Substitutions in a minibinder against a halobacterial DUF4326 domain-containing protein

The target was a DUF4326 domain-containing protein from Halobacteria.

Target sequence (possibly a single domain of the protein): MTENESTRVGHCKQDDCSVYIGRGYDGEAMGDVEIGERGWLGNPYPLDDGYSREESIRLFALDLLERIDEDPQFRKALFDIQGETLGCWCHGLDEEEPACHGDVLARAIDAIQKRE

Starting minibinder sequence: MSLIKRRIRALALAIGRYNRTGDPADGRRITRVARALNHLIREEPEAASEEAREQVEEFMRFARRHRHRPGSPREEREARRRLRRALLAELRRQ

Modelled complex:
Amino acid sequence: MTENESTRVGHCKQDDCSVYIGRGYDGEAMGDVEIGERGWLGNPYPLDDGYSREESIRLFALDLLERIDEDPQFRKALFDIQGETLGCWCHGLDEEEPACHGDVLARAIDAIQKRE
Amino acid sequence: MSLIKRRIRALALAIGRYNRTGDPADGRRITRVARALNHLIREEPEAASEEAREQVEEFMRFARRHRHRPGSPREEREARRRLRRALLAELRRQ
């Protein structure tokens, strides 16, 4: 495997996923828990909290990019999982395929350049 | 009611709920709703008064400052109180 392979999103039940990106057991999401704890990459704006699909993904993207810009520890942690397969409940469900934050996350991770 | 106005109302209610319950999940919801509102206000600043905008921004600065080092309970209560006051004032401008 070469370095800088594309980060992929798989469904937790259908694919071999190495990084879980859903929410934690108590609904914890990005911003709620420390880096690496369950939920650290979860979407804080789920549809069942009343966010539209478009709104949920947009807000997640804004949170994500802002955090990458201002938190070097978080940016490094994302770089370290570049090329992994991210586990998402939403991806791959055709008739109920909601907007999936994993696609935004994968693209943002692949955009992170190594920094010294 | 505009989306921003609905979010302002939701945030004020979330703070009130946390004040009553003390449940950590309710506290996390405050920060999530405030962050969402802050993004919306930055995209459409004229949809909220300057005071409301400033207090949402200040709350988010507090949250960012304490991301890796928690504030004291007193500091956290004061941040929520100032925010809720501004939100309620904004709702009364209807």

All structures and binding outcomes described here were computational predictions, and none was tested by experiment.

In step 1, when E43L was introduced into helix 2 of the starting design, predicted binding held steady. The starting design could not be placed reliably on the target, so E43 had no contacts to compare, and the new leucine only grazed target R58. The starting design remained the baseline, the best design so far and the one on which the next substitution was made.

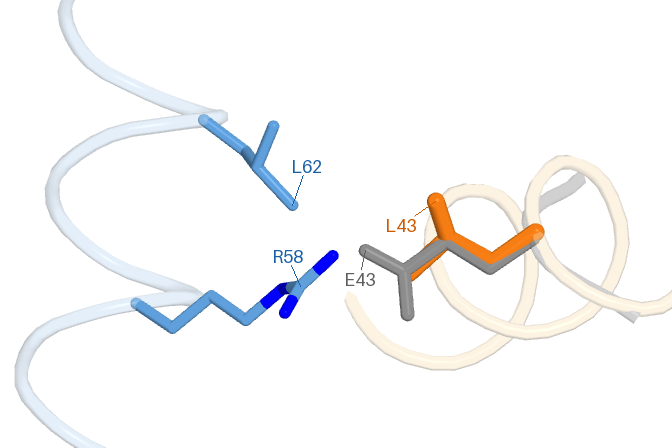
Binder substitution E43L, with the old side chain in gray, the new one in orange, and target R58 and L62 in blue. Each close-up shows one of several predicted models, with close polar atoms joined by dashes; the text counts only contacts that most of the models share.

Step 2 tested R35Y in helix 2, and as far as predicted binding went, it was detrimental. Neither the arginine nor the tyrosine version settled into a dependable binding mode, so contacts could not explain the decline. The baseline was unchanged.

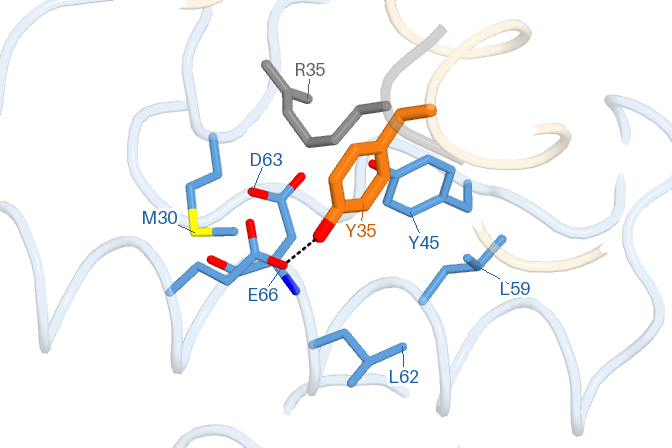
R35Y with target M30, Y45, L59, L62, D63 and E66.

In step 3, A36G in helix 2 appeared highly beneficial to predicted binding. The binder now took up a defined position, with the backbone of G36 hydrogen-bonded to target Y45. Glycine usually destabilizes a helix, but removing the alanine methyl group may have let this helix lie close enough to the tyrosine for the surrounding interface to form. This variant became the baseline.

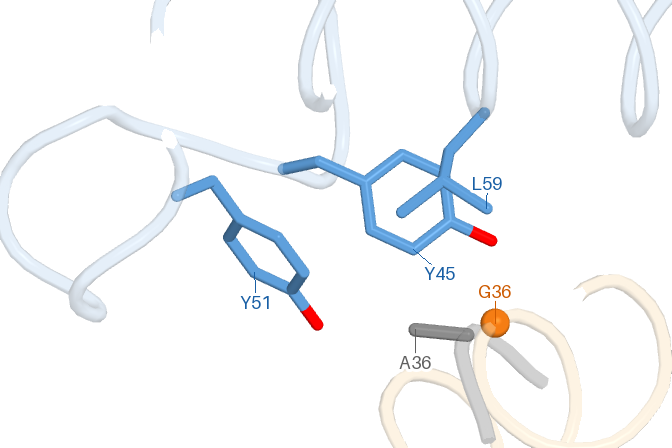
A36G with target Y45, Y51 and L59.

Introducing R69V in step 4 lowered predicted binding, and the substitution was not kept. This binder loop position made no stable contact with the target as either arginine or valine, which left the loss without a direct explanation.

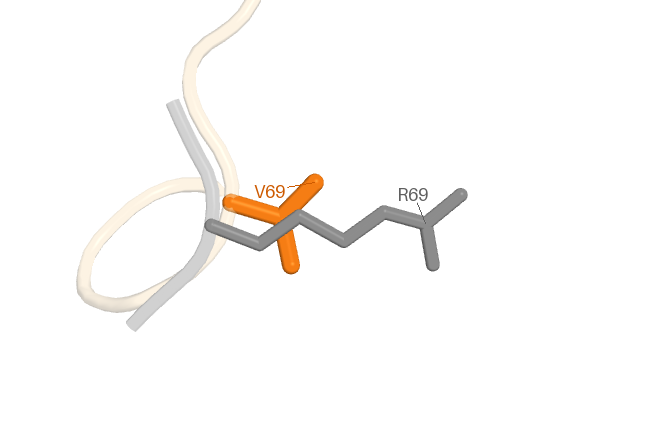
R69V, with no target residue near enough to be drawn.

In step 5, the predicted effect of R42T/R67K was to reduce binding sharply. In the baseline, binder R42 in helix 2 formed a salt bridge with target E66. Binder R67, in a loop, formed another with target E70 while resting against the target's own R67 despite their like charges. The variant could not be placed reliably and was dropped. Lysine preserves a positive charge and threonine does not, so loss of the E66 bridge was a plausible cause, although the two substitutions were not separated.

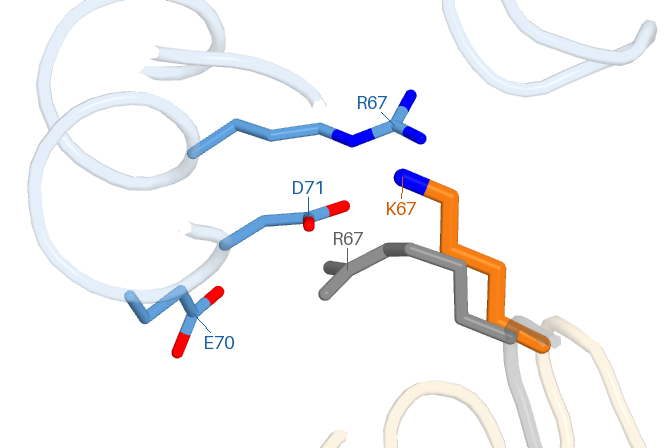
R67K, overlaid on the baseline's pose, with target R67, E70 and D71.

With R29L/E43Y applied in step 6, computed binding went down steeply. Both helix 2 residues had formed salt bridges, binder R29 with target D49 and binder E43 with target R58. Neither uncharged replacement could preserve such a pair, and the variant had no well-defined position on the target. The share of each substitution was unresolved, and the baseline was retained.

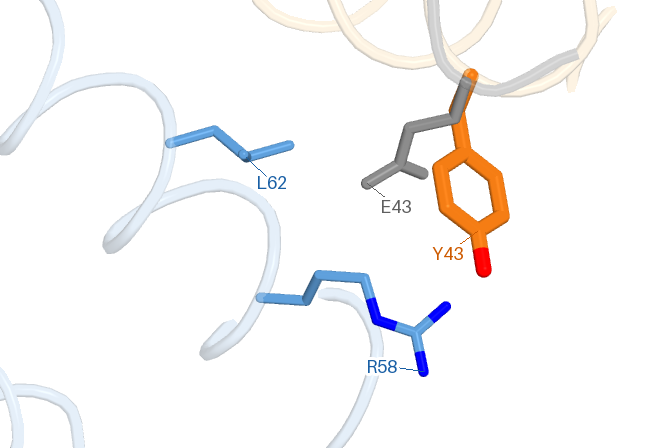
E43Y with target R58 and L62.

When R29S alone was introduced in step 7, predicted binding declined greatly. The arginine that had paired with target D49 was gone, and the model no longer gave a dependable complex. Serine is short and neutral, so the result suggested that a long, positively charged side chain reaching this acidic loop residue helped anchor the binder. R29 was kept.

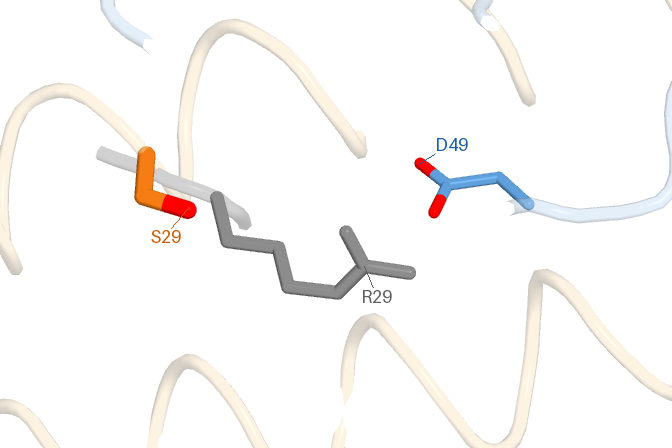
R29S with target D49.

Step 8 made R32L/R42P in helix 2, which in terms of modelled binding was strongly detrimental. Binder R32 had formed a salt bridge with target D32, hydrogen-bonded to the backbone of target G27 and lain against target P44, though it also sat near the positive charge of target R23. Binder R42 had paired with target E66. The variant lost its defined binding mode and was discarded. The missing polar contacts, distortion of the helix by proline, or both could have been responsible.

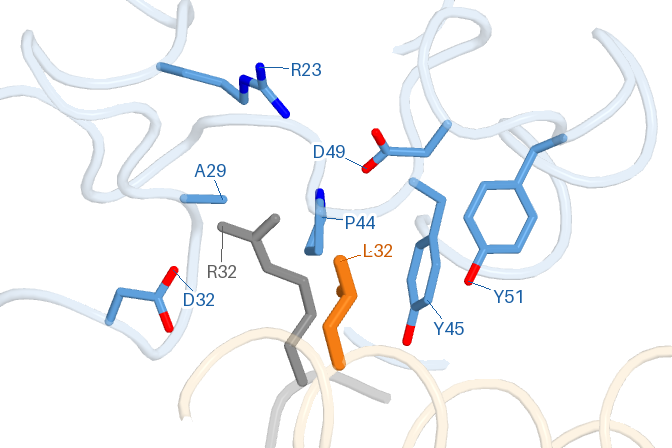
R32L with target R23, A29, D32, P44, Y45, D49 and Y51.

In step 9, N19D/R32H appeared to benefit predicted binding greatly. Binder position 19, in helix 1, had no persistent target contact before or after. At binder position 32, histidine exchanged the salt bridge with target D32 for a hydrogen bond and packed against both D32 and P44. The close approach to target R23 disappeared, as did the hydrogen bonds from binder positions 32 and 35 to the backbones of target G27 and M30, respectively.

A compact, largely neutral polar ring may suit a site bordered by both an aspartate and an arginine, since it can bond to one without repelling the other. N19D was never tested alone, however, so the gain belonged to the pair. Both substitutions entered the baseline.

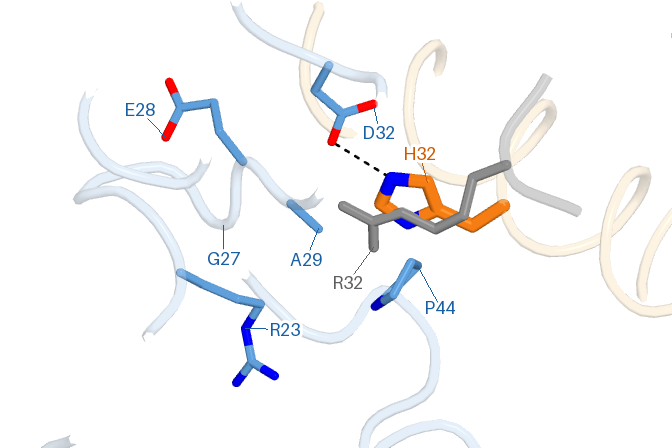
R32H with target R23, G27, E28, A29, D32 and P44.

Introducing R7F into helix 1 in step 10 raised predicted binding. Arginine had packed against target Y51 alone, whereas phenylalanine reached both Y51 and L59, a largely nonpolar patch that would be expected to accommodate an aromatic ring. Elsewhere, binder R6 gained a salt bridge with target E55, binder R29 packed against target D49, and the backbone of binder H32 gained a hydrogen bond to target Y45. R7F was carried forward.

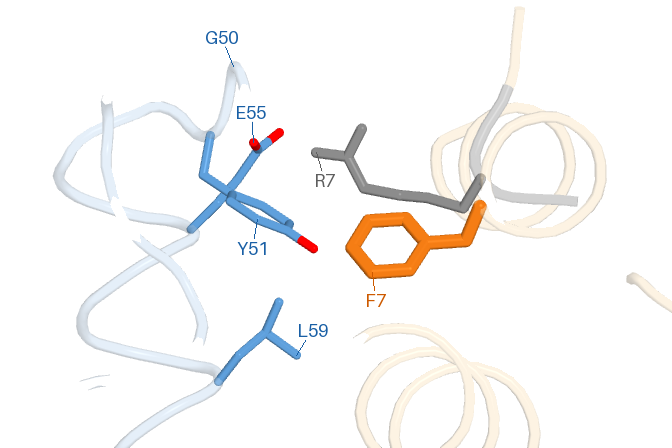
R7F with target G50, Y51, E55 and L59.

In step 11, K5Q/F7R did essentially nothing to computed binding relative to the baseline. Binder position 5, in helix 1, had no stable contact in either form. The restored R7 gave up target L59 but stayed against Y51 and formed a salt bridge with E55, which binder R6 no longer did. The hydrogen bond from binder H32 to target Y45 was lost, binder H39 shifted its packing from target E66 to L59, and binder R67 came to rest against target R67. These exchanges may have roughly cancelled, and the baseline stood.

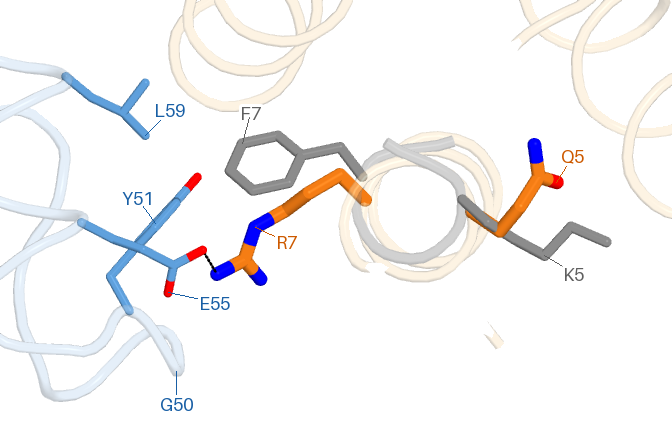
K5Q/F7R with target G50, Y51, E55 and L59.

Once V33S was applied to helix 2 in step 12, predicted binding went down. Valine had only brushed target Y51, and serine made no lasting contact. Binder R29 lost its packing against target D49, although binder F7 gained contact with target Y45. The nonpolar valine may have mattered more for holding neighboring side chains in place than for its own slight contact, and it was retained.

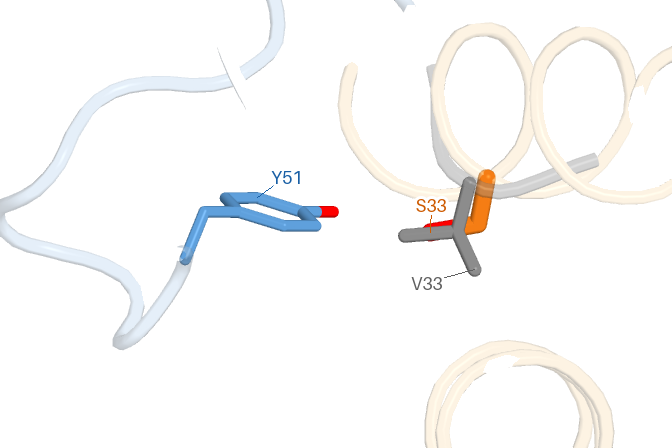
V33S with target Y51.

When R29W was introduced in step 13, modelled binding declined sharply. Binder R29 had both packed against target D49 and formed a salt bridge with it, whereas the tryptophan variant could not be positioned with confidence and was set aside. A large aromatic residue thus failed as the small serine had, pointing to the positive charge, more than size, as the likely requirement.

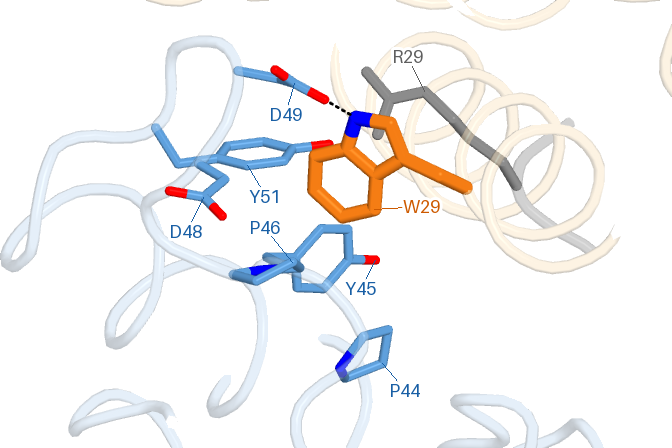
R29W with target P44, Y45, P46, D48, D49 and Y51.

Step 14 placed A52L in helix 3, and as far as predicted binding was concerned, it was neutral. Neither side chain engaged the target consistently. Binder R67 gained packing against target R67 without evident benefit, and the substitution was not adopted.

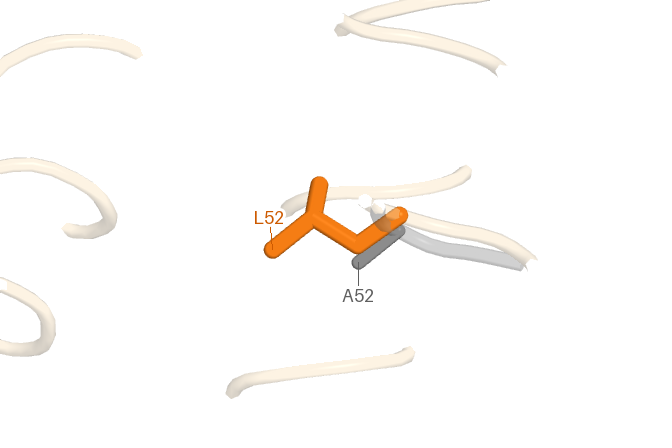
A52L, with no target residue near enough to be drawn.

In step 15, K5Q alone appeared inconsequential for predicted binding, and the baseline was kept. Neither lysine nor glutamine held a contact with the target. This made it less likely that K5Q had concealed a substantial cost of F7R in step 11.

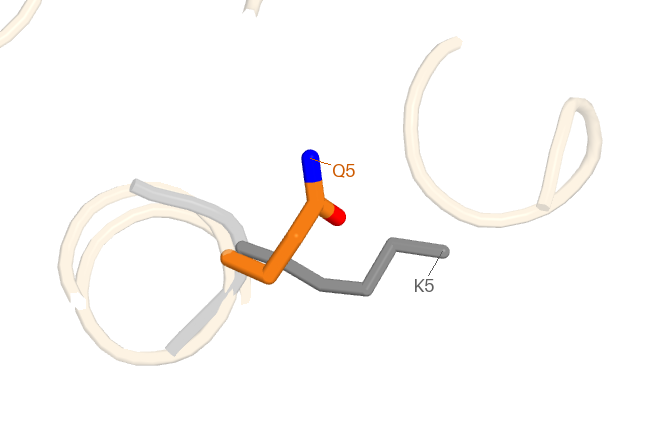
K5Q, with no target residue close enough to show.

Introducing R6Q/F7R into helix 1 in step 16 left predicted binding intact. Glutamine lost the salt bridge between binder R6 and target E55, and R7 touched target Y51 but not L59. Binder H32 again lost its backbone hydrogen bond to target Y45, while binder H39 picked up contact with target L59, perhaps in compensation. The E55 bridge therefore seemed dispensable. The baseline did not change.

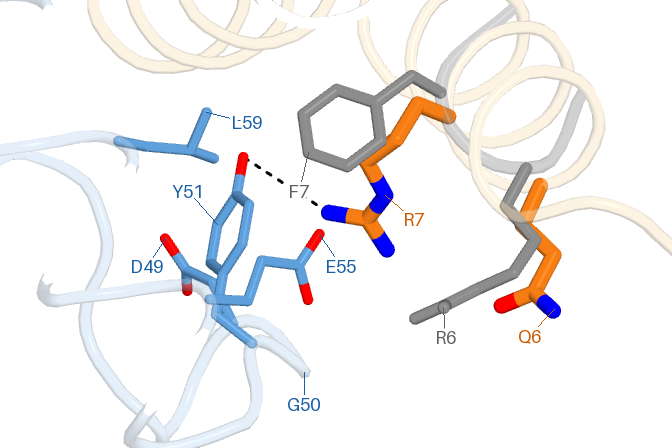
R6Q/F7R with target D49, G50, Y51, E55 and L59.

In step 17, the effect of F7R/T31V on computed binding was essentially nil, and neither substitution was kept. Binder position 31, in helix 2, had no regular target contact as threonine or valine. R7 packed against target Y51 and hydrogen-bonded to it but lost L59, and the contacts of binder R6, H32, H39 and R67 shifted as in step 11. Arginine had now returned to position 7 in three combinations without a clear penalty, which made the advantage of phenylalanine less certain than step 10 had suggested.

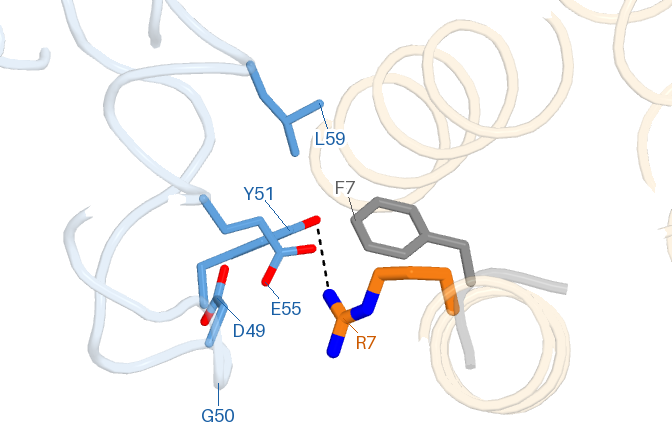
F7R with target D49, G50, Y51, E55 and L59.

With L13E applied to helix 1 in step 18, predicted binding stayed flat. Neither residue made sustained contact with the target, which probably explained the tolerance of so large a chemical change. The baseline kept its leucine.

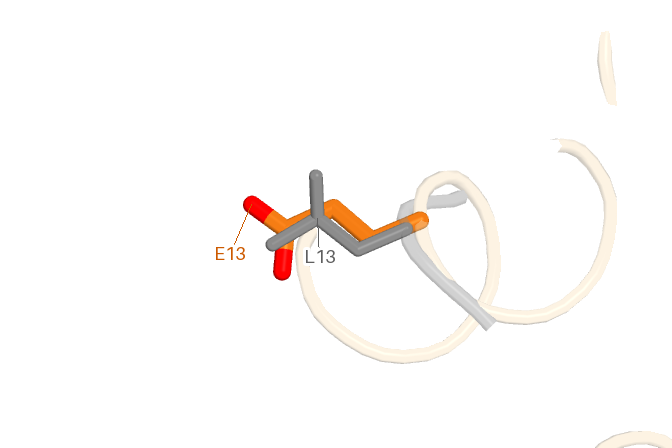
L13E, with no target residue near enough to be drawn.

When R42F was introduced into helix 2 in step 19, predicted binding declined. Phenylalanine found no stable contact to replace the salt bridge with target E66, and binder R64 in helix 3 also lost its bridge with target E70. This single substitution supported a role for positive charge at position 42, consistent with the paired substitutions of steps 5 and 8. It was not carried forward.

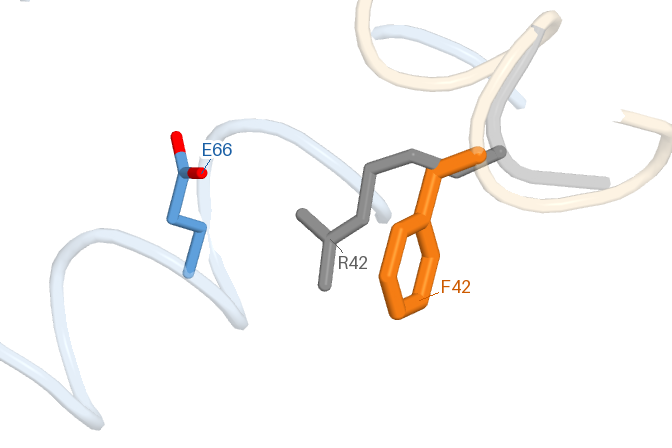
R42F with target E66.

The best design overall was the baseline established in step 10, R7F/N19D/R32H/A36G. Its predicted binding was far better than that of the starting design, and its interface was modelled with confidence.

Final minibinder sequence: MSLIKRFIRALALAIGRYDRTGDPADGRRITHVARGLNHLIREEPEAASEEAREQVEEFMRFARRHRHRPGSPREEREARRRLRRALLAELRRQ

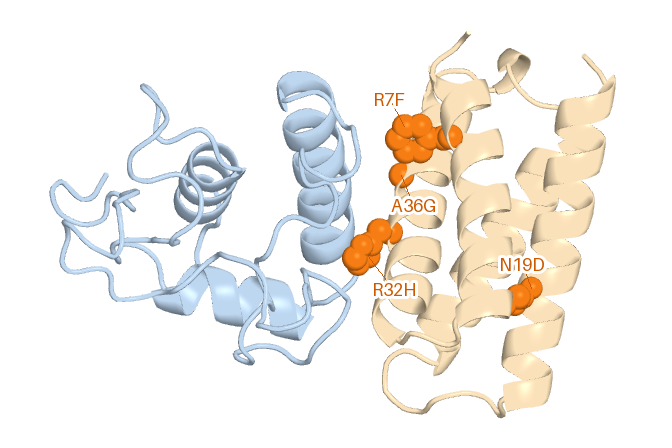
The whole final complex, with the target in pale blue, the binder in pale orange, and the side chains that differ from the start as orange spheres.

Taken together, the predictions favored a binder that laid helix 2 closely against the target around Y45. Glycine at binder position 36 gave the only large gain traceable to one substitution, suggesting a need for minimal bulk there. At binder position 32, the favored residue was histidine, selected together with D19, which hydrogen-bonded to target D32 and packed against P44 without bringing an arginine close to target R23. Binder F7 covered target Y51 and L59 from helix 1, although arginine was also tolerated. Among positions never varied, binder L40 added nonpolar contact with target L59, H39 engaged target L62, D63 and E66, and R28 met target D26, E28 and D32.

Around this center, the predictions favored charges complementary to a mostly acidic surface, above all binder R29 opposite target D49, followed by binder R42 opposite target E66. Binder E43 paired with target R58, and binder R64 and R67 with target E70, R67 also reaching target D71, but the individual value of these bridges was not established. Substitutions at binder positions 5, 6, 13, 31 and 52 made little predicted difference in the variants tried. The predictions argued against uncharged replacements for binder R29 or R42, whether small or bulky, and against serine in place of V33. They also disfavored R69V and, in the starting design, R35Y, for reasons the contacts did not reveal.